# Reading a minibinder's interface with HypA

The target is the hydrogenase maturation factor HypA.

Target sequence: MHELGIVFHIIRGVEEVGRKNRVKRVSAVTLQLGEVSGVVEHYLQDCWRWAADRCELLKGAQLRVETIPAQTLCESCGEIYPTVAHGKTCPACGSQQTHLLQGSEMLIKEIEVPEENDVPSEPEGEGELQCPVCGRA

Starting minibinder sequence: QITFKFDVKSRERKKDKDGNEYIVETGIAKYYDEDDNIISRGYMKITRPLGKRPFTITVEFRFYLQ

In silico complex, binder last:
């Protein structure tokens, strides 16, 4: 599943940062997520809960998602316009010679490190024994 | 199993205007598949306070869907 692979990319990156900085616990990770990345945030959050709770560094950690708005440049007239509203067609001049400037990417933005002995309580609710996304298939 | 490696090229200790110290590291980050093929790479910058916990590590690392 695409979203689970993304979650593991985030986790491996955060683990390496934590290792290099002697961080034993993370309370939150902030991801900036491109508006046209093709990622379904609901599925991403489900995958995060499952995968992060299996990781000692990230157990109970929140994934905070911020949107990167998609913007497109018209190569003919130089207009920069919102991608979702107009697609490939420049609203100023009608040209289809356009390309995306931003909005397909993901960015790990922030890692919150709690107090040394501030270990979160175990998450409330039932734990899932298998990936929510894989279980749908 | 994917792995992530951050190859630090520059490390600087700095102070903000209030005298708080922090570390800035920049370099190249790579994701590898289980056969050690690079499946993604990018420029990465980390800003970490040198004070006591709690703190926030600021990361600048952009990656794209496969």
């Amino acid at each position: 599943m695409h979203e689970l692979g993304i979650v593991f990319h985030i986790i491996r990156g955060v683990e390496e940062v934590g290792r290099k900085n002697r961080v034993k616990r993370v309370s939150a990770v902030t991801l900036q997520l491109g508006e046209v990345s093709g990622v379904v945030e609901h599925y991403l959050q489900d995958c995060w809960r499952w995968a992060a709770d299996r990781c000692e560094l990230l157990k109970g950690a929140q994934l905070r998602v911020e949107t990167i708005p998609a913007q497109t440049l018209c190569e003919s007239c130089g207009e920069i316009y919102p991608t979702v509203a107009h697609g490939k067609t420049c609203p100023a001049c009608g040209s289809q010679q356009t390309h995306l400037l931003q909005g397909s990417e993901m960015l790990i933005k922030e890692i919150e490190v709690p107090e040394e002995n501030d270990v979160p309580s175990e998450p409330e609710g039932e734990g899932e024994l298998q990936c929510p996304v894989c279980g749908r298939a | 199993q994917i792995t992530f490696k951050f190859d630090v090229k520059s490390r600087e200790r700095k102070k903000d205007k209030d005298g708080n110290e922090y570390i800035v590291e920049t370099g190249i980050a790579k994701y590898y598949d289980e056969d050690d093929n690079i499946i993604s790479r990018g420029y990465m910058k980390i800003t970490r306070p040198l004070g006591k916990r709690p703190f926030t590590i600021t990361v600048e690392f952009r990656f794209y869907l496969q």

Every structure and binding outcome described here is a computational prediction, not a measurement.

## The fourth strand and the target's sheet edge

It seems that M44L+F63I, placed in the starting binder, is unfavorable to predicted binding. Binder M44 only grazes target V17, and leucine there makes no lasting contact. Binder F63 rests against target L31, M106 and I108. Isoleucine keeps the backbone hydrogen bond to target M106 but trades target L31 for H9. The ring may fill this hydrophobic patch better, though the swaps cannot be judged separately. The starting design remains the running best.

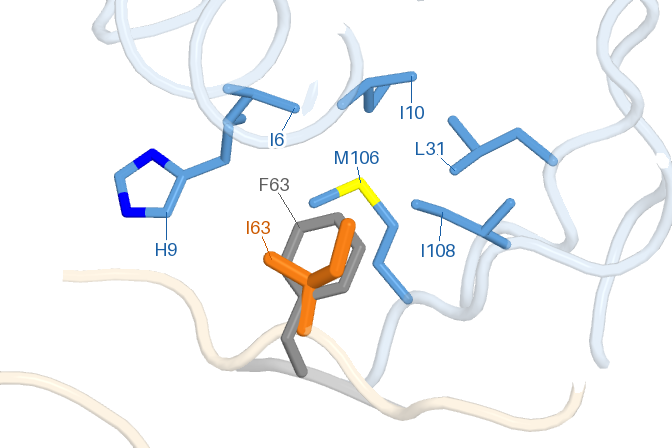
F63I near target H9, L31, M106 and I108, with the old side chain in gray, the new one in orange and target residues in blue. Only one of the repeated predictions is pictured each time, with dashes for its possible hydrogen bonds; the text goes by what most predictions agree on, which may be fewer bonds.

Once F55N is made, the modelled interaction is severely undermined. Both residues form a backbone hydrogen bond with target V113, but only phenylalanine also packs against it. Next door, binder P54 loses its contacts with target P114 and E115. A small polar side chain probably gives this end of the strand too little support, even with the backbone still paired.

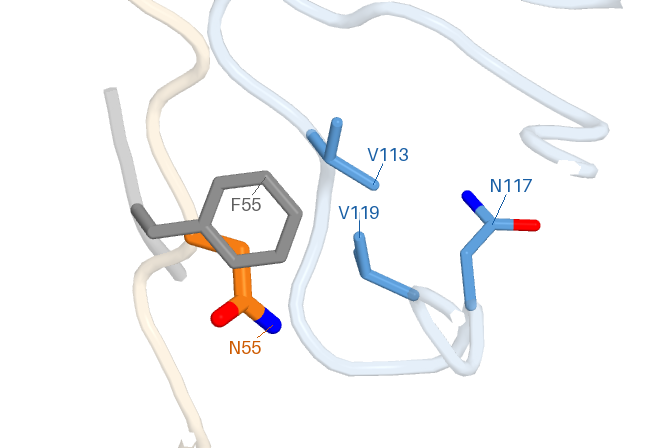
F55N beside target V113, N117 and V119, with the old binder overlaid on the new pose.

For the I57V+Q66L mutant, predicted binding is far weaker than that of the running best. Binder I57 touches target V17, N21 and V113, whereas valine retains only the backbone bond to target I111. At the binder's tail, L66 merely brushes target H9, where Q66 had no settled partner. The shorter side chain at 57 is the likelier cause, although it is not tested alone.

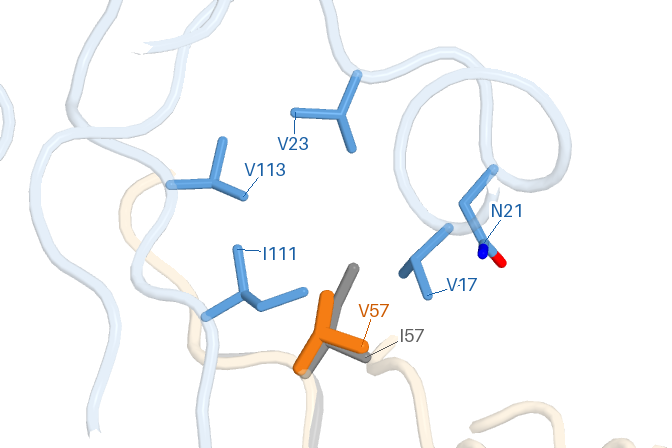
I57V among target V17, N21, V23, I111 and V113.

What F55Y does, basically, is leave predicted binding as it was. Tyrosine keeps both the backbone bond and the packing with target V113. Set beside F55N, this suggests that the ring does the useful work and the hydroxyl is simply tolerated. The running best keeps F55.

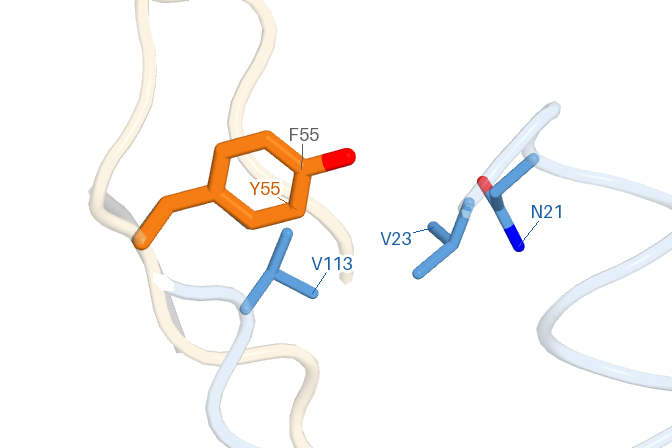
F55Y beside target N21, V23 and V113.

## Along the target's first helix

The sequence containing Y31F is predicted to bind more loosely. Binder Y31, on the second strand, lies against target H9 and hydrogen-bonds to its backbone. Phenylalanine preserves the ring contact but cannot make the bond. Since only a hydroxyl separates the two residues, that bond appears to contribute.

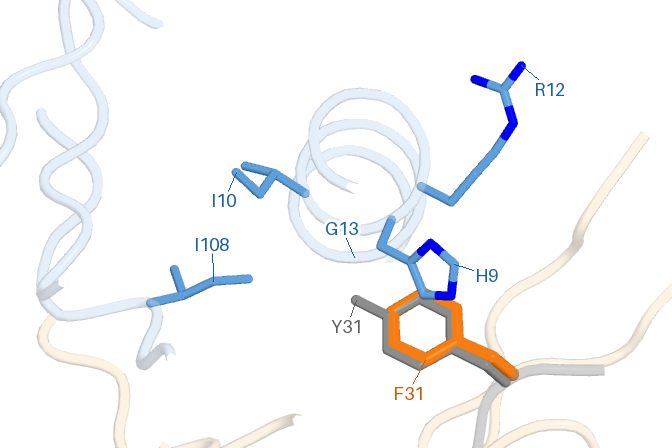
Y31F near target H9, I10, R12, G13 and I108.

Placed in the running best, Q1R+R48F seems inconsequential for predicted binding. Binder Q1 hydrogen-bonds to target R12, and arginine replaces that bond with a close approach of positive charges. On the third strand, binder F48 still touches target N21 but lacks the hydrogen bond R48 made to it. Both changes look costly on paper, so these bonds may matter little here. Neither swap is kept.

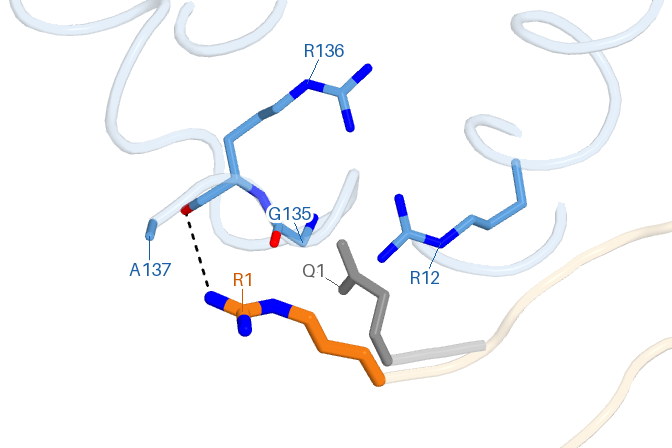
Q1R near target R12, G135, R136 and A137.

## The fourth strand and its flanking loops

Once R53K+V59I is made, the modelled interaction is strengthened. In the loop before the fourth strand, binder K53 gives up arginine's hydrogen bond to the backbone of target R22 and forms a salt bridge with target E116. Binder I59 keeps the backbone bond to target K109 and now reaches target V17 in place of I111, while binder I57 makes the opposite exchange. Charge pairing, a fuller hydrophobic fit or both could explain the gain. This mutant becomes the running best.

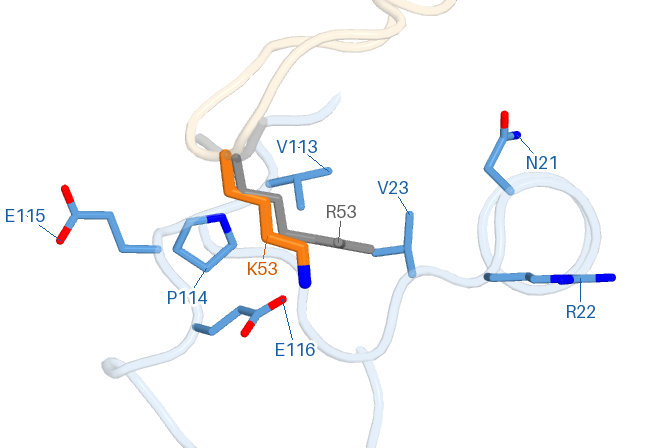
R53K near target R22, V113, P114, E115 and E116.

The F61I+Q66R mutant has far weaker predicted binding than the running best. Binder I61 keeps the backbone bond to target I108 and even adds packing with target G13 and I108, while R66 loses glutamine's faint touch on target H2. Elsewhere, binder F6 parts from target K20, and binder I46 from target V17. The pair may shift how the binder sits on the helix, since the local contacts alone do not explain so large a drop.

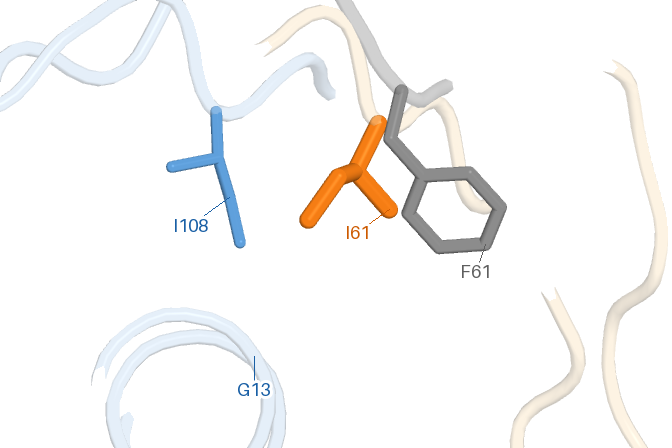
F61I beside target G13 and I108.

What I57R+L65Y does is sharply reduce predicted binding. In the running best, binder I57 nestles among target N21, I111 and V113, and binder L65 touches target I6 and M106. The mutant cannot be placed reliably on the target, so its contacts are unknown. Putting a charge into the largely nonpolar site at 57 is a plausible cause, but the bulkier Y65 may contribute.

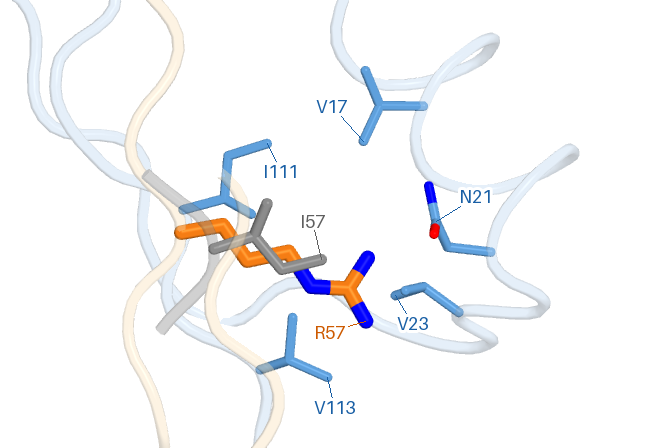
I57R with target V17, N21, V23, I111 and V113.

## The binder's N-terminal end

The sequence containing I2Y is predicted to bind more tightly. Binder I2 lies against target F8, H9 and R12, whereas Y2 makes a backbone hydrogen bond to target R12. Other binder residues gain contacts too: F4 meets target H9, F6 forms a backbone hydrogen bond to target E16, and Y31 reaches target R12. The benefit may therefore come from the whole region settling against the helix. I2Y joins R53K+V59I in the running best.

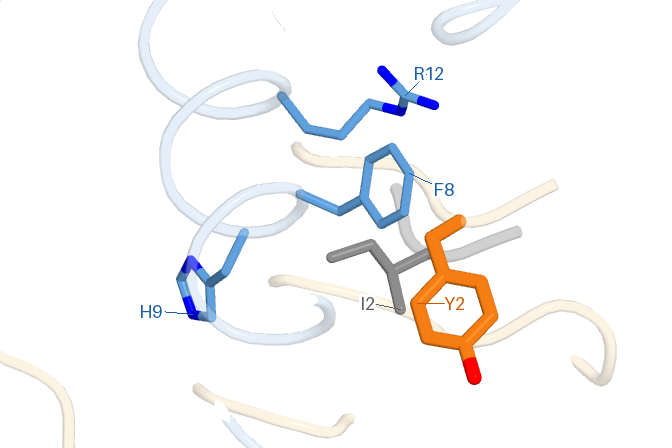
I2Y beside target F8, H9 and R12.

It seems that F6Y is strongly unfavorable to predicted binding. On the first strand, binder Y6 still touches target E16 and K20, but the backbone bond to target E16 disappears. Hydrogen bonds from binder S40 to target H9 and from binder R48 to target N21 also go. The added hydroxyl may push the binder's sheet out of position, a contrast with the same swap at 55.

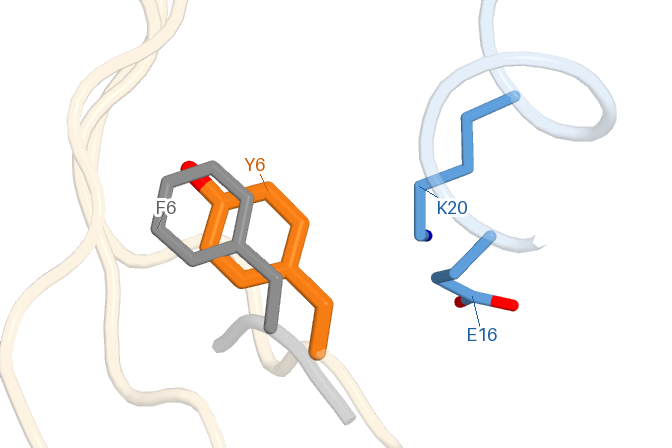
F6Y beside target E16 and K20.

## The helix face and the loop before the fourth strand

Once F4Y+K53R is made, the modelled interaction is undermined. Binder Y4 gains a hydrogen bond to target H9 but stops touching target E16, and binder S40 loses its own hold on that histidine. Binder R53 recovers the bond to the backbone of target R22 at the expense of the salt bridge with target E116. This fits a preference for lysine, although position 53 again changes alongside another.

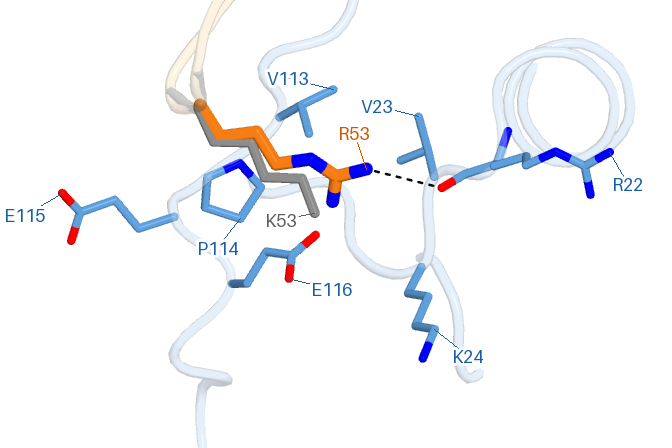
K53R near target R22, V113, P114, E115 and E116.

For Y31W+P54G, predicted binding is far weaker than that of the running best. Binder W31 still lies against target H9 and R12 but, like F31 earlier, lacks tyrosine's bond to the target backbone. Binder P54 rests on target P114, whereas glycine only skims that stretch. The missing bond and a more flexible loop could each play a part.

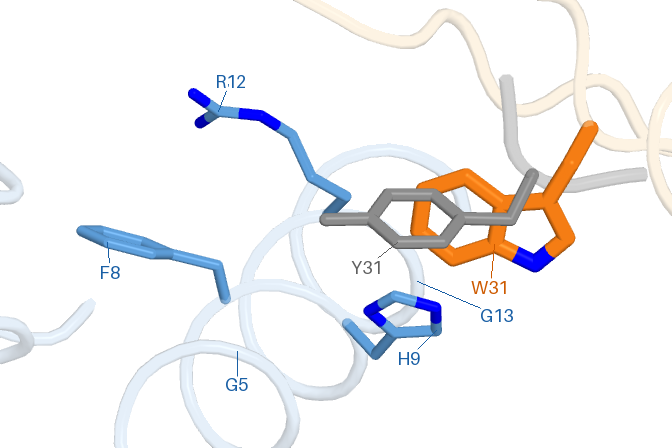
Y31W near target G5, F8, H9, R12 and G13.

What I46E does, basically, is reduce predicted binding. Binder I46, on the third strand, makes hydrophobic contact with target V17. Glutamate exchanges this for a salt bridge with target K20 and a hydrogen bond to target N21, while the contacts that binder F4, F6 and Y31 gained with I2Y vanish. Charged groups must shed water to pair up, and the new bonds apparently do not repay that cost and the lost packing.

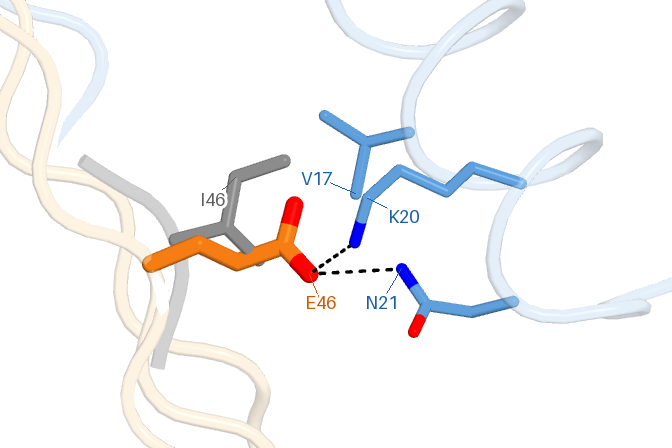
I46E beside target V17, K20 and N21.

The sequence containing P54A is predicted to bind about as tightly as the running best. Alanine keeps the contact with target P114 and adds target E115, although binder K53 slips away from target V113. Proline's rigid ring thus seems dispensable here. With no clear gain, the running best keeps P54.

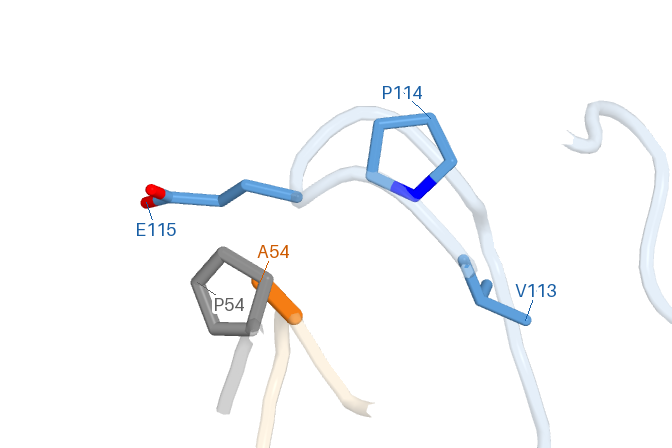
P54A beside target V113, P114 and E115.

Placed in the running best, F4N seems highly unfavorable to predicted binding. Binder F4 spreads across target H9, R12, G13 and E16, and with asparagine no trustworthy arrangement of the complex emerges. Having no side chain, target G13 probably leaves a hollow in the helix that a flat ring can cover and a small amide cannot.

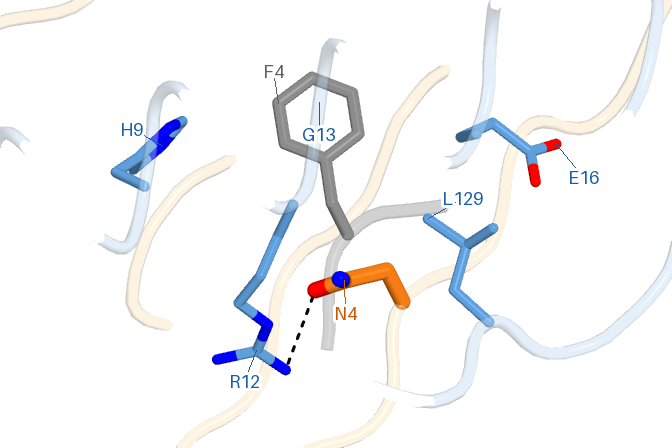
F4N with target H9, R12, G13, E16 and L129.

Once P54V+I59L is made, the modelled interaction is greatly weakened. Binder V54 touches target E115 instead of P114. Binder L59 keeps the backbone bond to target K109 but leaves target V17, lying along target I108 through I111 instead. Leucine and isoleucine are the same size but branch differently, so shape may decide whether this position bridges helix and strand. The valine may share the blame, and neither swap is kept.

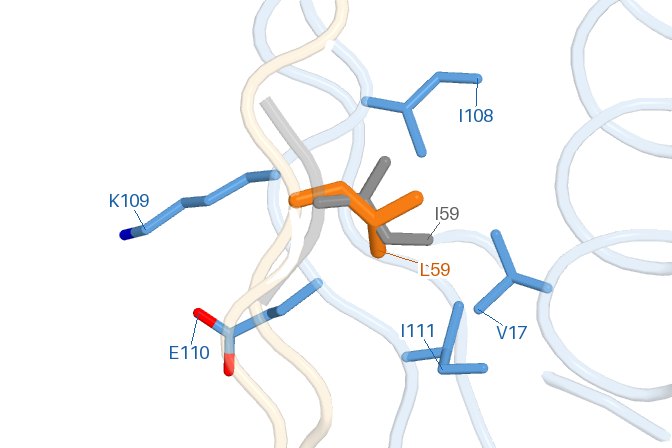
I59L among target V17, I108, K109, E110 and I111.

## The interface as a whole

The best design overall carries I2Y+R53K+V59I, and its predicted binding is far stronger than that of the starting design.

Final sequence: QYTFKFDVKSRERKKDKDGNEYIVETGIAKYYDEDDNIISRGYMKITRPLGKKPFTITIEFRFYLQ

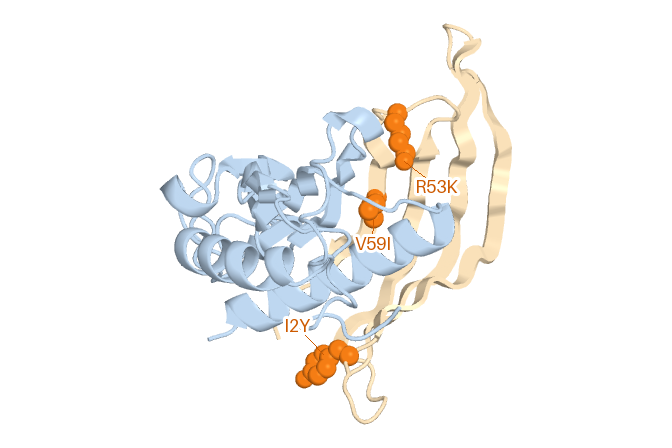
The final complex, with the target in pale blue, the binder in pale orange and the side chains of I2Y+R53K+V59I as orange spheres.

The predictions favor a binder that extends the target's sheet while covering the neighboring helix. Binder F55, I57, I59, F61 and F63 pair their backbones with target V113, I111, K109, I108 and M106, respectively. That pairing survives in several mutants with weaker predicted binding, so side chains appear to matter as well. Position 55 favors an aromatic ring. Isoleucine at 57 and 59, phenylalanine at 61 and 63, and a lysine at 53 facing target E116 also look preferable, though this evidence comes from paired swaps.

Against the helix, the predictions favor tyrosine at binder position 2, phenylalanine at 4 and 6, a tyrosine at 31 that bonds to the backbone of target H9, and a hydrophobic residue at 46 against target V17. Binder positions 1, 48 and 54 tolerate some change. The predictions argue against small polar residues at 4 or 55, an added hydroxyl at 6, a missing hydroxyl at 31, and trading the packing at 46 for a salt bridge.